Side-chain replacements in a minibinder against a DUF2000 protein

Target, a DUF2000 domain-containing protein from the Microgenomates group (possibly a single domain of it): MNKSAIIINPDLPLGLLANSVACIASGLFTNGDNLVGDEIFGKNITFIPITKIPILILKPGKNTLTELCIKAQKLNLKYMAFTHEAQSTTQYEEYAKRVTGKDVNSVNLVGLGVVGEAKIVNSLVGNLAMLR

Starting 80-residue minibinder: SLDDDDSEETNRRREEVYDEAQELIWEANVRLALAKTEEEESAIAREYAAEIEQLYRDNGFPVDPEAQEFLNFLSDLASQ

In silico complex, binder last:
């Protein structure tokens, strides 16, 4: 079935790491209707949907985030590449100027989210350890 | 040749074992992410290290290098 993982630079300060994971998940599941559940109604609260599948937060192993991103592209996985350029700007237009036309080796990746068929995701991340 | 058929079957079994090891690694990561204490982490680490090692032993293959890297991670968790 489907698996989802976010590979993140483990050396980020806690706040930046948490924000990066949130940004990656937000981008990764945009228009992900089949992988996002339905609203749930409590007695006096409505729970907005979350993903139907777990999102593992993993460390990179021997491969760099750039190498993992290139592999994800070759595997035709849906991916979300999160960059220092995105993280260091407050205006979307400025972020866009910094990354438009750039080669994957020319940006500074902070994290990478992937979602797809379980065996294909495993071929990318199947030996990586969880962020601890 | 009969030798060719045996080699293809052995390669198929090796790939199946590696795929199953990756599923155990995934399960271990999920369980570890939910652990609330070092005692729980150590117990999960010992459980999955044993299961991964047994998987390779039952099938007569050496542990794959990638799986061995994960076993090293589990060993560190089990020993804290």
């Amino acid at each position: 079935m489907n698996k989802s993982a976010i590979i993140i630079n483990p050396d980020l300060p806690l706040g930046l790491l948490a924000n990066s994971v949130a940004c990656i998940a937000s981008g990764l599941f945009t228009n992900g209707d089949n992988l996002v559940g339905d609203e749930i109604f409590g007695k006096n609260i409505t729970f907005i949907p979350i993903t139907k599948i777990p999102i593992l937060i993993l460390k990179p192993g021997k491969n760099t985030l750039t190498e993992l991103c290139i592999k994800a592209q070759k595997l035709n996985l849906k991916y979300m590449a999160f960059t220092h350029e995105a993280q260091s700007t407050t205006q979307y237009e400025e972020y866009a100027k910094r990354v438009t036309g750039k080669d994957v080796n020319s940006v500074n990746l902070v994290g990478l989210g992937v979602v797809g068929e379980a065996k294909i995701v495993n071929s990318l991340v199947g030996n990586l350890a969880m962020l601890r | 040749s009969l030798d060719d058929d045996d080699s293809e079957e052995t390669n198929r079994r090796r790939e199946e074992v590696y795929d199953e090891a990756q599923e155990l690694i995934w399960e271990a990561n999920v369980r570890l992410a939910l652990a609330k204490t070092e005692e729980e982490e150590s117990a999960i680490a010992r459980e999955y290290a044993a299961e991964i090692e047994q998987l390779y032993r039952d099938n007569g293959f050496p542990v794959d290098p990638e799986a061995q890297e994960f076993l090293n991670f589990l060993s560190d968790l089990a020993s804290q």

The site combined target strand residues K3, A5 and L56, helix residues K119 and N122, and loop residues including K62 and the stretch from G126 to R132. The binder's first helix reached across all three regions, while its second and third helices met the loops. Nothing here was measured, since every structure and outcome came from computational prediction. Each variant was made from the best design so far, called the parent sequence.

1. For the V30E variant, predicted binding deteriorated sharply. V30, on the binder's first helix, had rested against target L56, and with glutamate there the complex could not be modelled reliably. A charge probably suited that hydrophobic surface poorly.

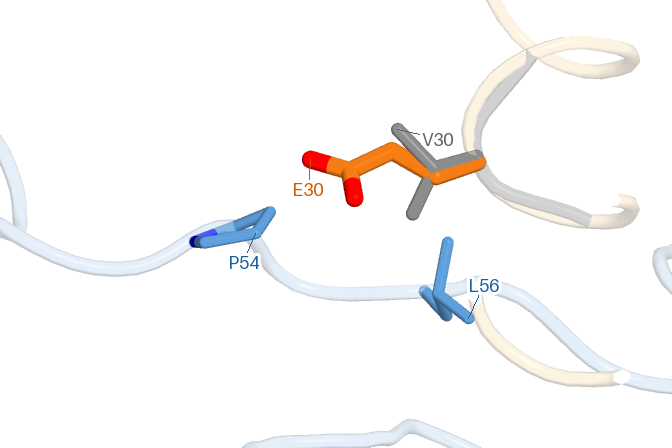
V30E laid onto the parent's pose near target P54 and L56, with the old side chain gray, the new one orange and target residues blue. These views use one predicted model apiece and draw its polar contacts as dashes; only those that persist from model to model count as bonds in the text.

2. Benchmarked against the parent sequence, L32M ranked far lower for predicted binding. This first-helix leucine had touched target M130, and the variant had no dependable placement. Methionine is also hydrophobic, so leucine's branched, less flexible shape may have mattered.

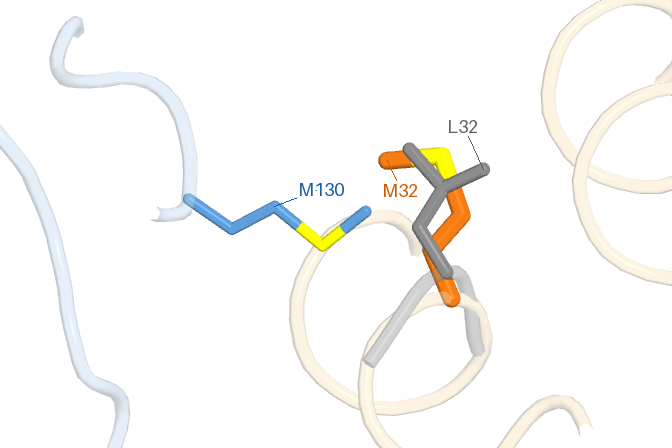
L32M beside target M130.

3. Following E23D and I25L, both on the first helix, the complex was predicted to be much less stable. Binder E23 had made a salt bridge with target K3 and a hydrogen bond to target N122, while binder I25 lay against target N127. No trustworthy arrangement emerged. The shorter aspartate may have fallen short of its partners, but the two replacements could not be separated.

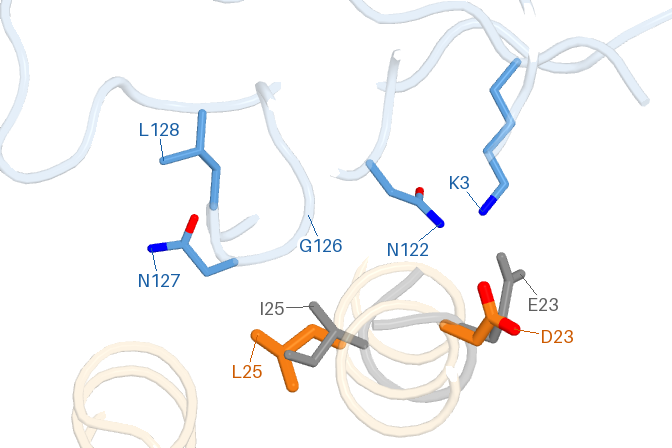
E23D and I25L laid onto the parent's pose near target K3, N122 and N127.

4. With E23M alone, computed binding fell steeply, and the binder's position became uncertain. Methionine has roughly glutamate's reach but no carboxylate for target K3 and N122. Together with the previous variant, this suggested that both charge and length counted here.

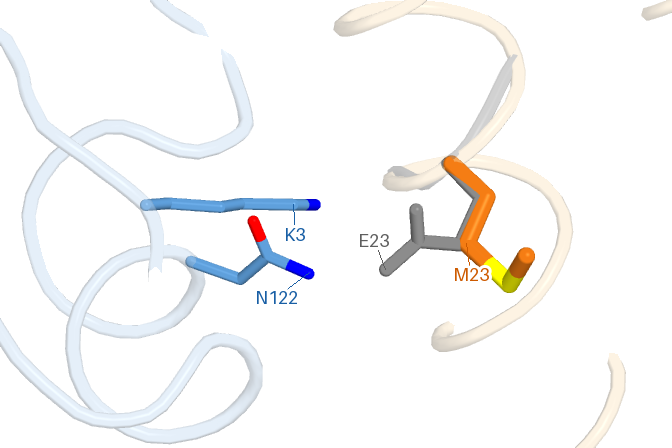
E23M laid onto the parent's pose near target K3 and N122.

5. The V30L variant ranked higher than the parent sequence for predicted binding. Leucine kept the contact with target L56 and also reached target P54. A larger nonpolar side chain apparently covered this patch better, consistent with the poor showing of glutamate. V30L was carried forward.

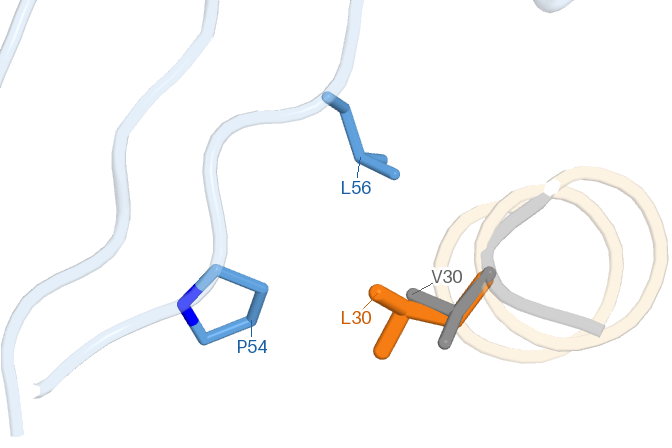
V30L beside target P54 and L56.

6. Following F73V, the modelled complex was much less stable. The ring of F73, on the binder's third helix, had spanned target A129, M130 and R132, whereas valine reached only A129. The small side chain probably left too much of the loop uncovered.

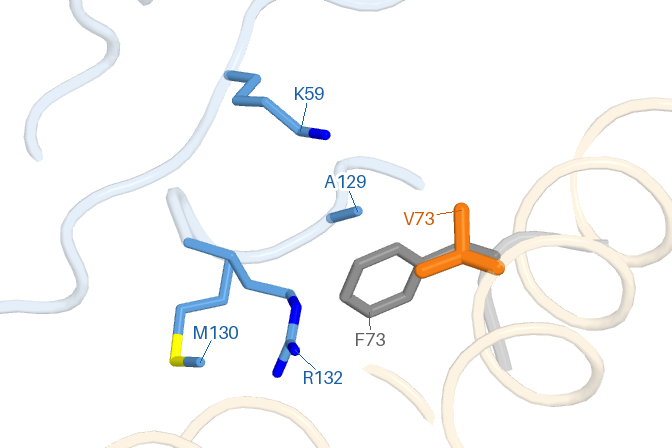
F73V with target K59, A129, M130 and R132.

7. For the A33Q and E69D variant, predicted binding improved. On the first helix, A33 had only grazed target M130, but glutamine lay against target L56 and hydrogen-bonded to the backbone of target I55 and I57. Its amide can both donate and accept hydrogen bonds, which suits an exposed strand edge. On the third helix, D69 formed a salt bridge with target K62, where E69 had only brushed K62 and N127. Binder Y18 also gained a hydrogen bond to target N127. Neither replacement was tested alone, and both joined the parent sequence.

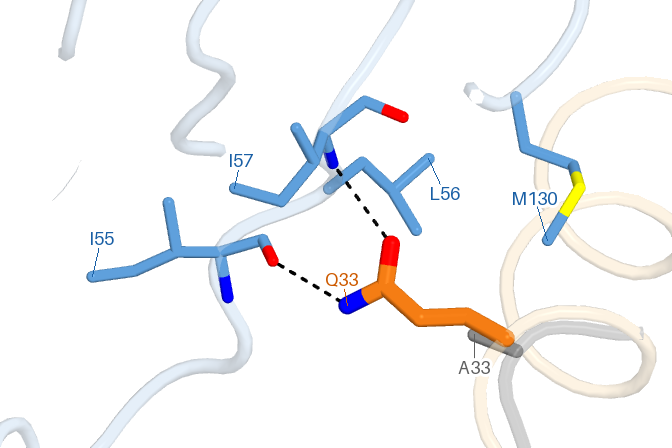
A33Q with target I55, L56, I57 and M130.

8. Compared with this new parent, the D69Y and F70W variant ranked far lower for predicted binding, and its placement was unreliable. Tyrosine removed the charge that had paired with target K62, and tryptophan enlarged a ring that had sat on target A129. Lost attraction, crowding or both could have been responsible.

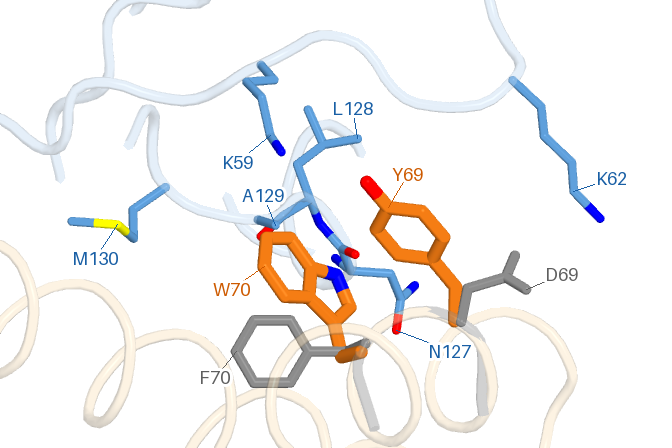
D69Y and F70W laid onto the parent's pose near target K62 and A129.

9. Following E23M and E41V, predicted stability dropped greatly, leaving no credible model of the complex. Two acids were gone: E23, the partner of target K3 and N122, and second-helix E41, which had lain against target R132 in a salt bridge. E23M had been very damaging by itself in an earlier parent, so the cost of E41V remained unknown.

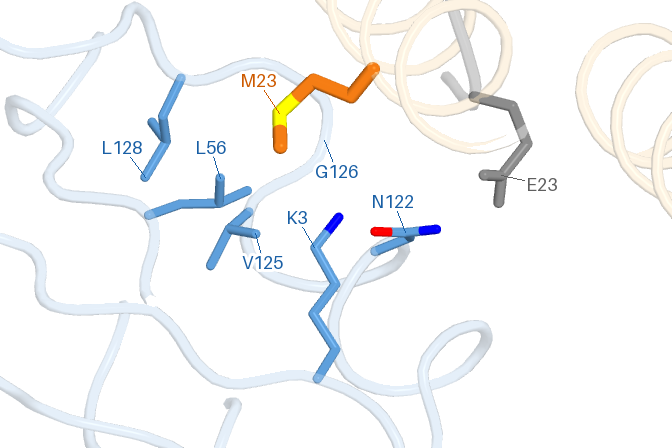
E23M with target K3, L56 and N122.

10. For the D19Y and Q22Y variant, binding was expected to weaken. On the first helix, Y19 merely leaned on target K119, where aspartate had made a salt bridge. Q22 had touched target N122 and G126 and hydrogen-bonded to the N122 backbone, while Y22 only lay against G126 and N127. Binder W26 and N29 gained contacts with target V121 and L58, respectively, but binder Y18 lost its hydrogen bond. The added packing apparently did not repay the lost polar interactions.

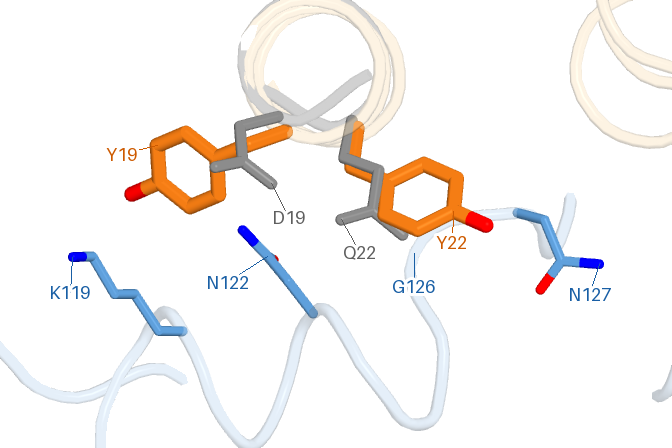
D19Y and Q22Y with target K119, N122, G126 and N127.

11. Against the parent sequence, W26F ranked far lower for predicted binding. This first-helix tryptophan had covered target K3, A5 and L56, and phenylalanine no longer reached A5. Binder N29 picked up target L58, while the Y18 hydrogen bond disappeared. The full indole ring was probably needed to fill the space over the target's strands.

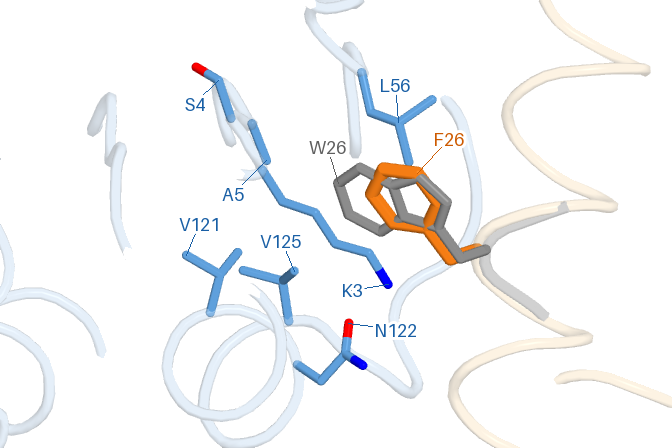
W26F with target K3, A5, L56 and V121.

12. Following L77D, the complex was computed to be less stable. Leucine, late in the third helix, had lain against target R132, but aspartate made no lasting target contact. Binder E41 also stopped packing against R132, although binder N29 gained target L58. An acid near arginine might look attractive, yet this position seemed to prefer nonpolar contact.

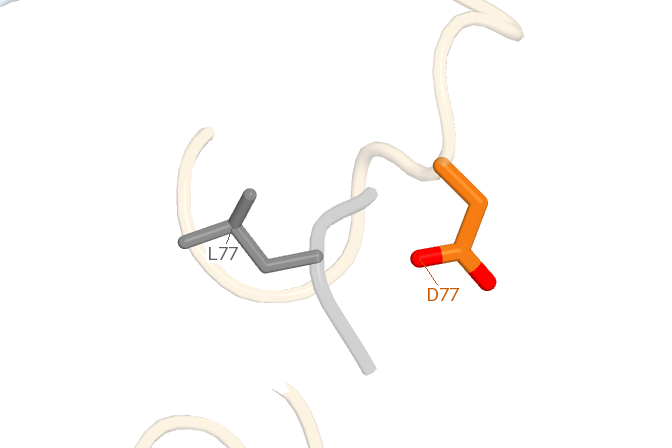
L77D, with the old binder laid onto the new pose and no target residue close enough to draw.

13. For the E38K and F70M variant, predicted binding declined. Second-helix E38 had only skimmed target R132, and lysine found no steady partner. M70 kept target A129 and added N127. Binder W26 and F73 gained contacts, but the hydrogen bonds from binder Y18 and Q22 were lost, as was binder N29's contact with target A129. Either the charge reversal near R132 or the missing ring could have contributed.

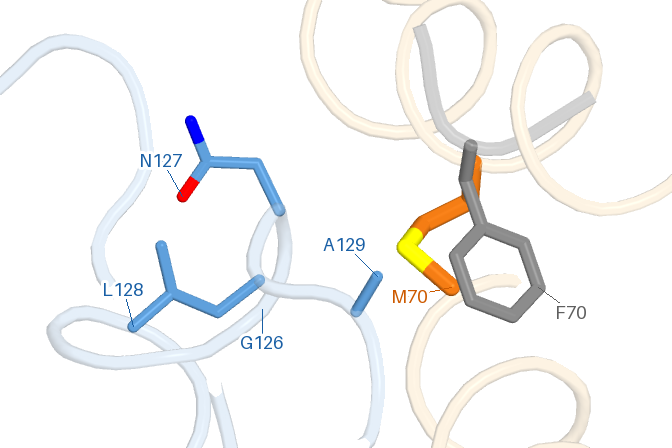
F70M with target G126, N127, L128 and A129.

14. The L32Y variant ranked far below the parent sequence for predicted binding. Tyrosine retained target M130 and added packing and a hydrogen bond with target R132. However, binder Y18 lost its bond to target N127, and binder N29 and E41 lost their packing on target A129 and R132, respectively. The bulky ring may have disturbed its neighbours. As with L32M, leucine's particular shape seemed hard to replace.

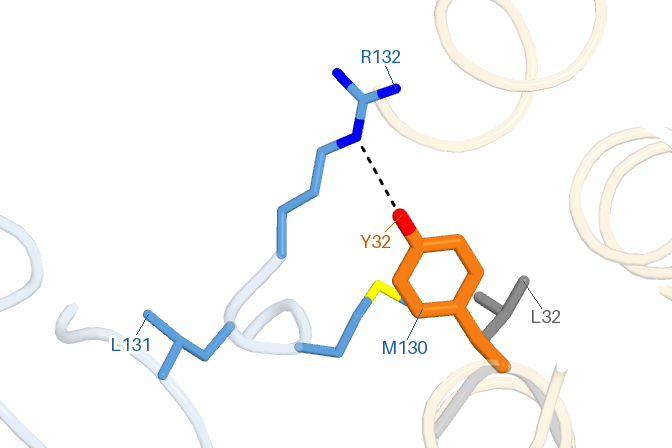
L32Y with target M130, L131 and R132.

15. Following F70L, the predicted complex was less stable. Leucine touched target N127 and L128 as well as A129, the ring's original partner. Binder N29 gained target L58 but lost A129, and binder E41 lost its packing on target R132. Neither alternative with a wider reach, methionine or leucine, had appeared in an improved variant, so phenylalanine may have seated the helices better.

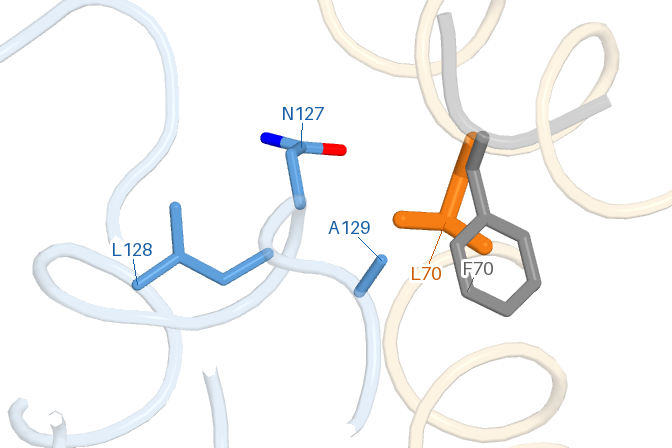
F70L with target N127, L128 and A129.

16. For the F73W variant, predicted binding stayed about the same. Tryptophan covered target A129 and M130, just as phenylalanine did in the parent. Given the valine result, a broad side chain seemed necessary, though extra bulk added nothing evident. F73 was retained.

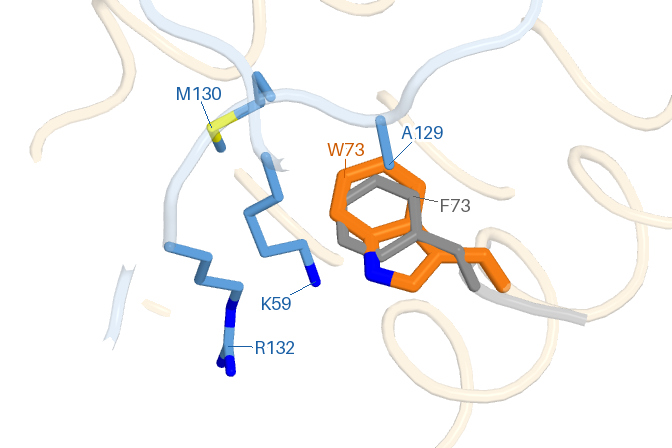
F73W with target K59, A129, M130 and R132.

17. Benchmarked against the parent sequence, L77I ranked higher for predicted binding. Isoleucine lay against target R132 as leucine had, while binder E41 lost its packing on that arginine. The contacts did not explain the gain, although the result fitted a preference for a nonpolar residue here. L77I was carried forward.

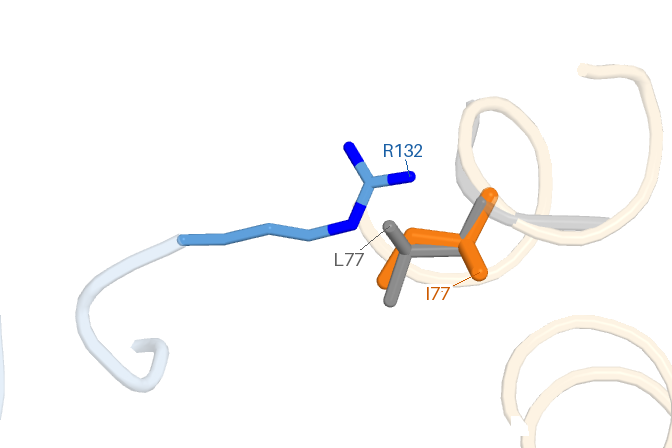
L77I beside target R132.

18. Following S1N and D76E, the modelled complex was about equally stable. Neither the binder's N-terminal residue nor third-helix position 76 held onto the target before or after, which probably explained the indifference. The parent sequence was kept.

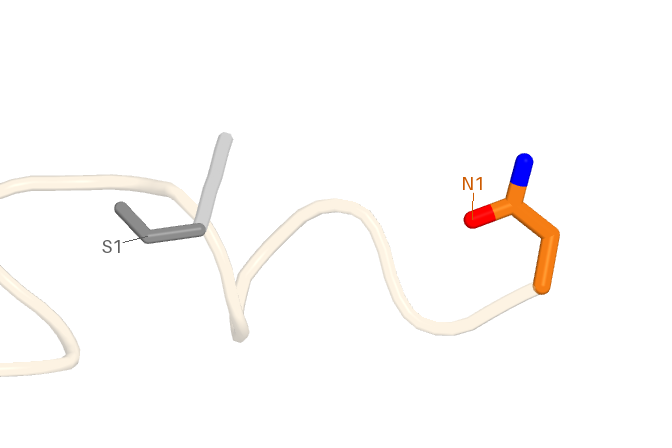
S1N, with the old binder laid onto the new pose and no target residue close enough to draw.

19. With D6G, expected binding was essentially unchanged. This position, early in the first helix, had no persistent target contact with either residue. Glycine can destabilize a helix, but no cost was apparent so near its start. D6 was retained.

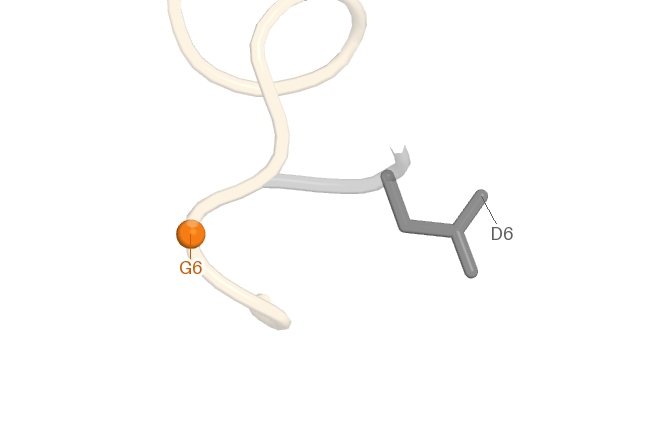
D6G, with the old binder laid onto the new pose and no target residue close enough to draw.

The best design came from variant 17 and carried V30L, A33Q, E69D and L77I. Its predicted binding was far better than that of the starting design, and its interface was modelled with confidence.

Final sequence: SLDDDDSEETNRRREEVYDEAQELIWEANLRLQLAKTEEEESAIAREYAAEIEQLYRDNGFPVDPEAQDFLNFLSDIASQ

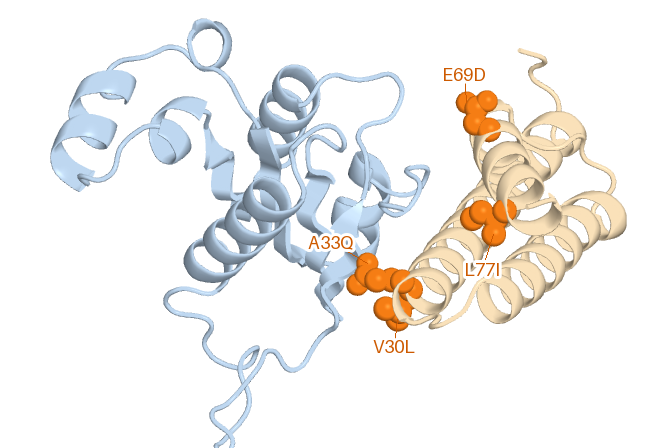
The whole final complex, with the target pale blue, the binder pale orange and side chains that differ from the start as orange spheres.

Overall, the predictions favored a binder with a closely fitted hydrophobic centre: W26 over target K3, A5 and L56, L30 by target P54, and L32 against target M130. Along the target's C-terminal loop, they favored phenylalanine at binder position 70, a large aromatic at 73 and isoleucine at 77. Among the polar residues, binder E23 had the clearest support, pairing with target K3 and N122. Binder Q33 at the strand edge and D69 by target K62 were favored as a pair, as was keeping D19 and Q22 by target K119 and N122. Binder N29 bonded to the target backbone at L128 and M130, and binder E41 and Q80 engaged target R132, but their individual worth was not tested.

The predictions argued against acids at binder positions 30 and 77, smaller side chains at 26 and 73, methionine or tyrosine at 32, and removing the charge at 23. They also gave no reason to chase extra contacts for their own sake, since several variants gained local packing, lost interactions elsewhere and ranked lower.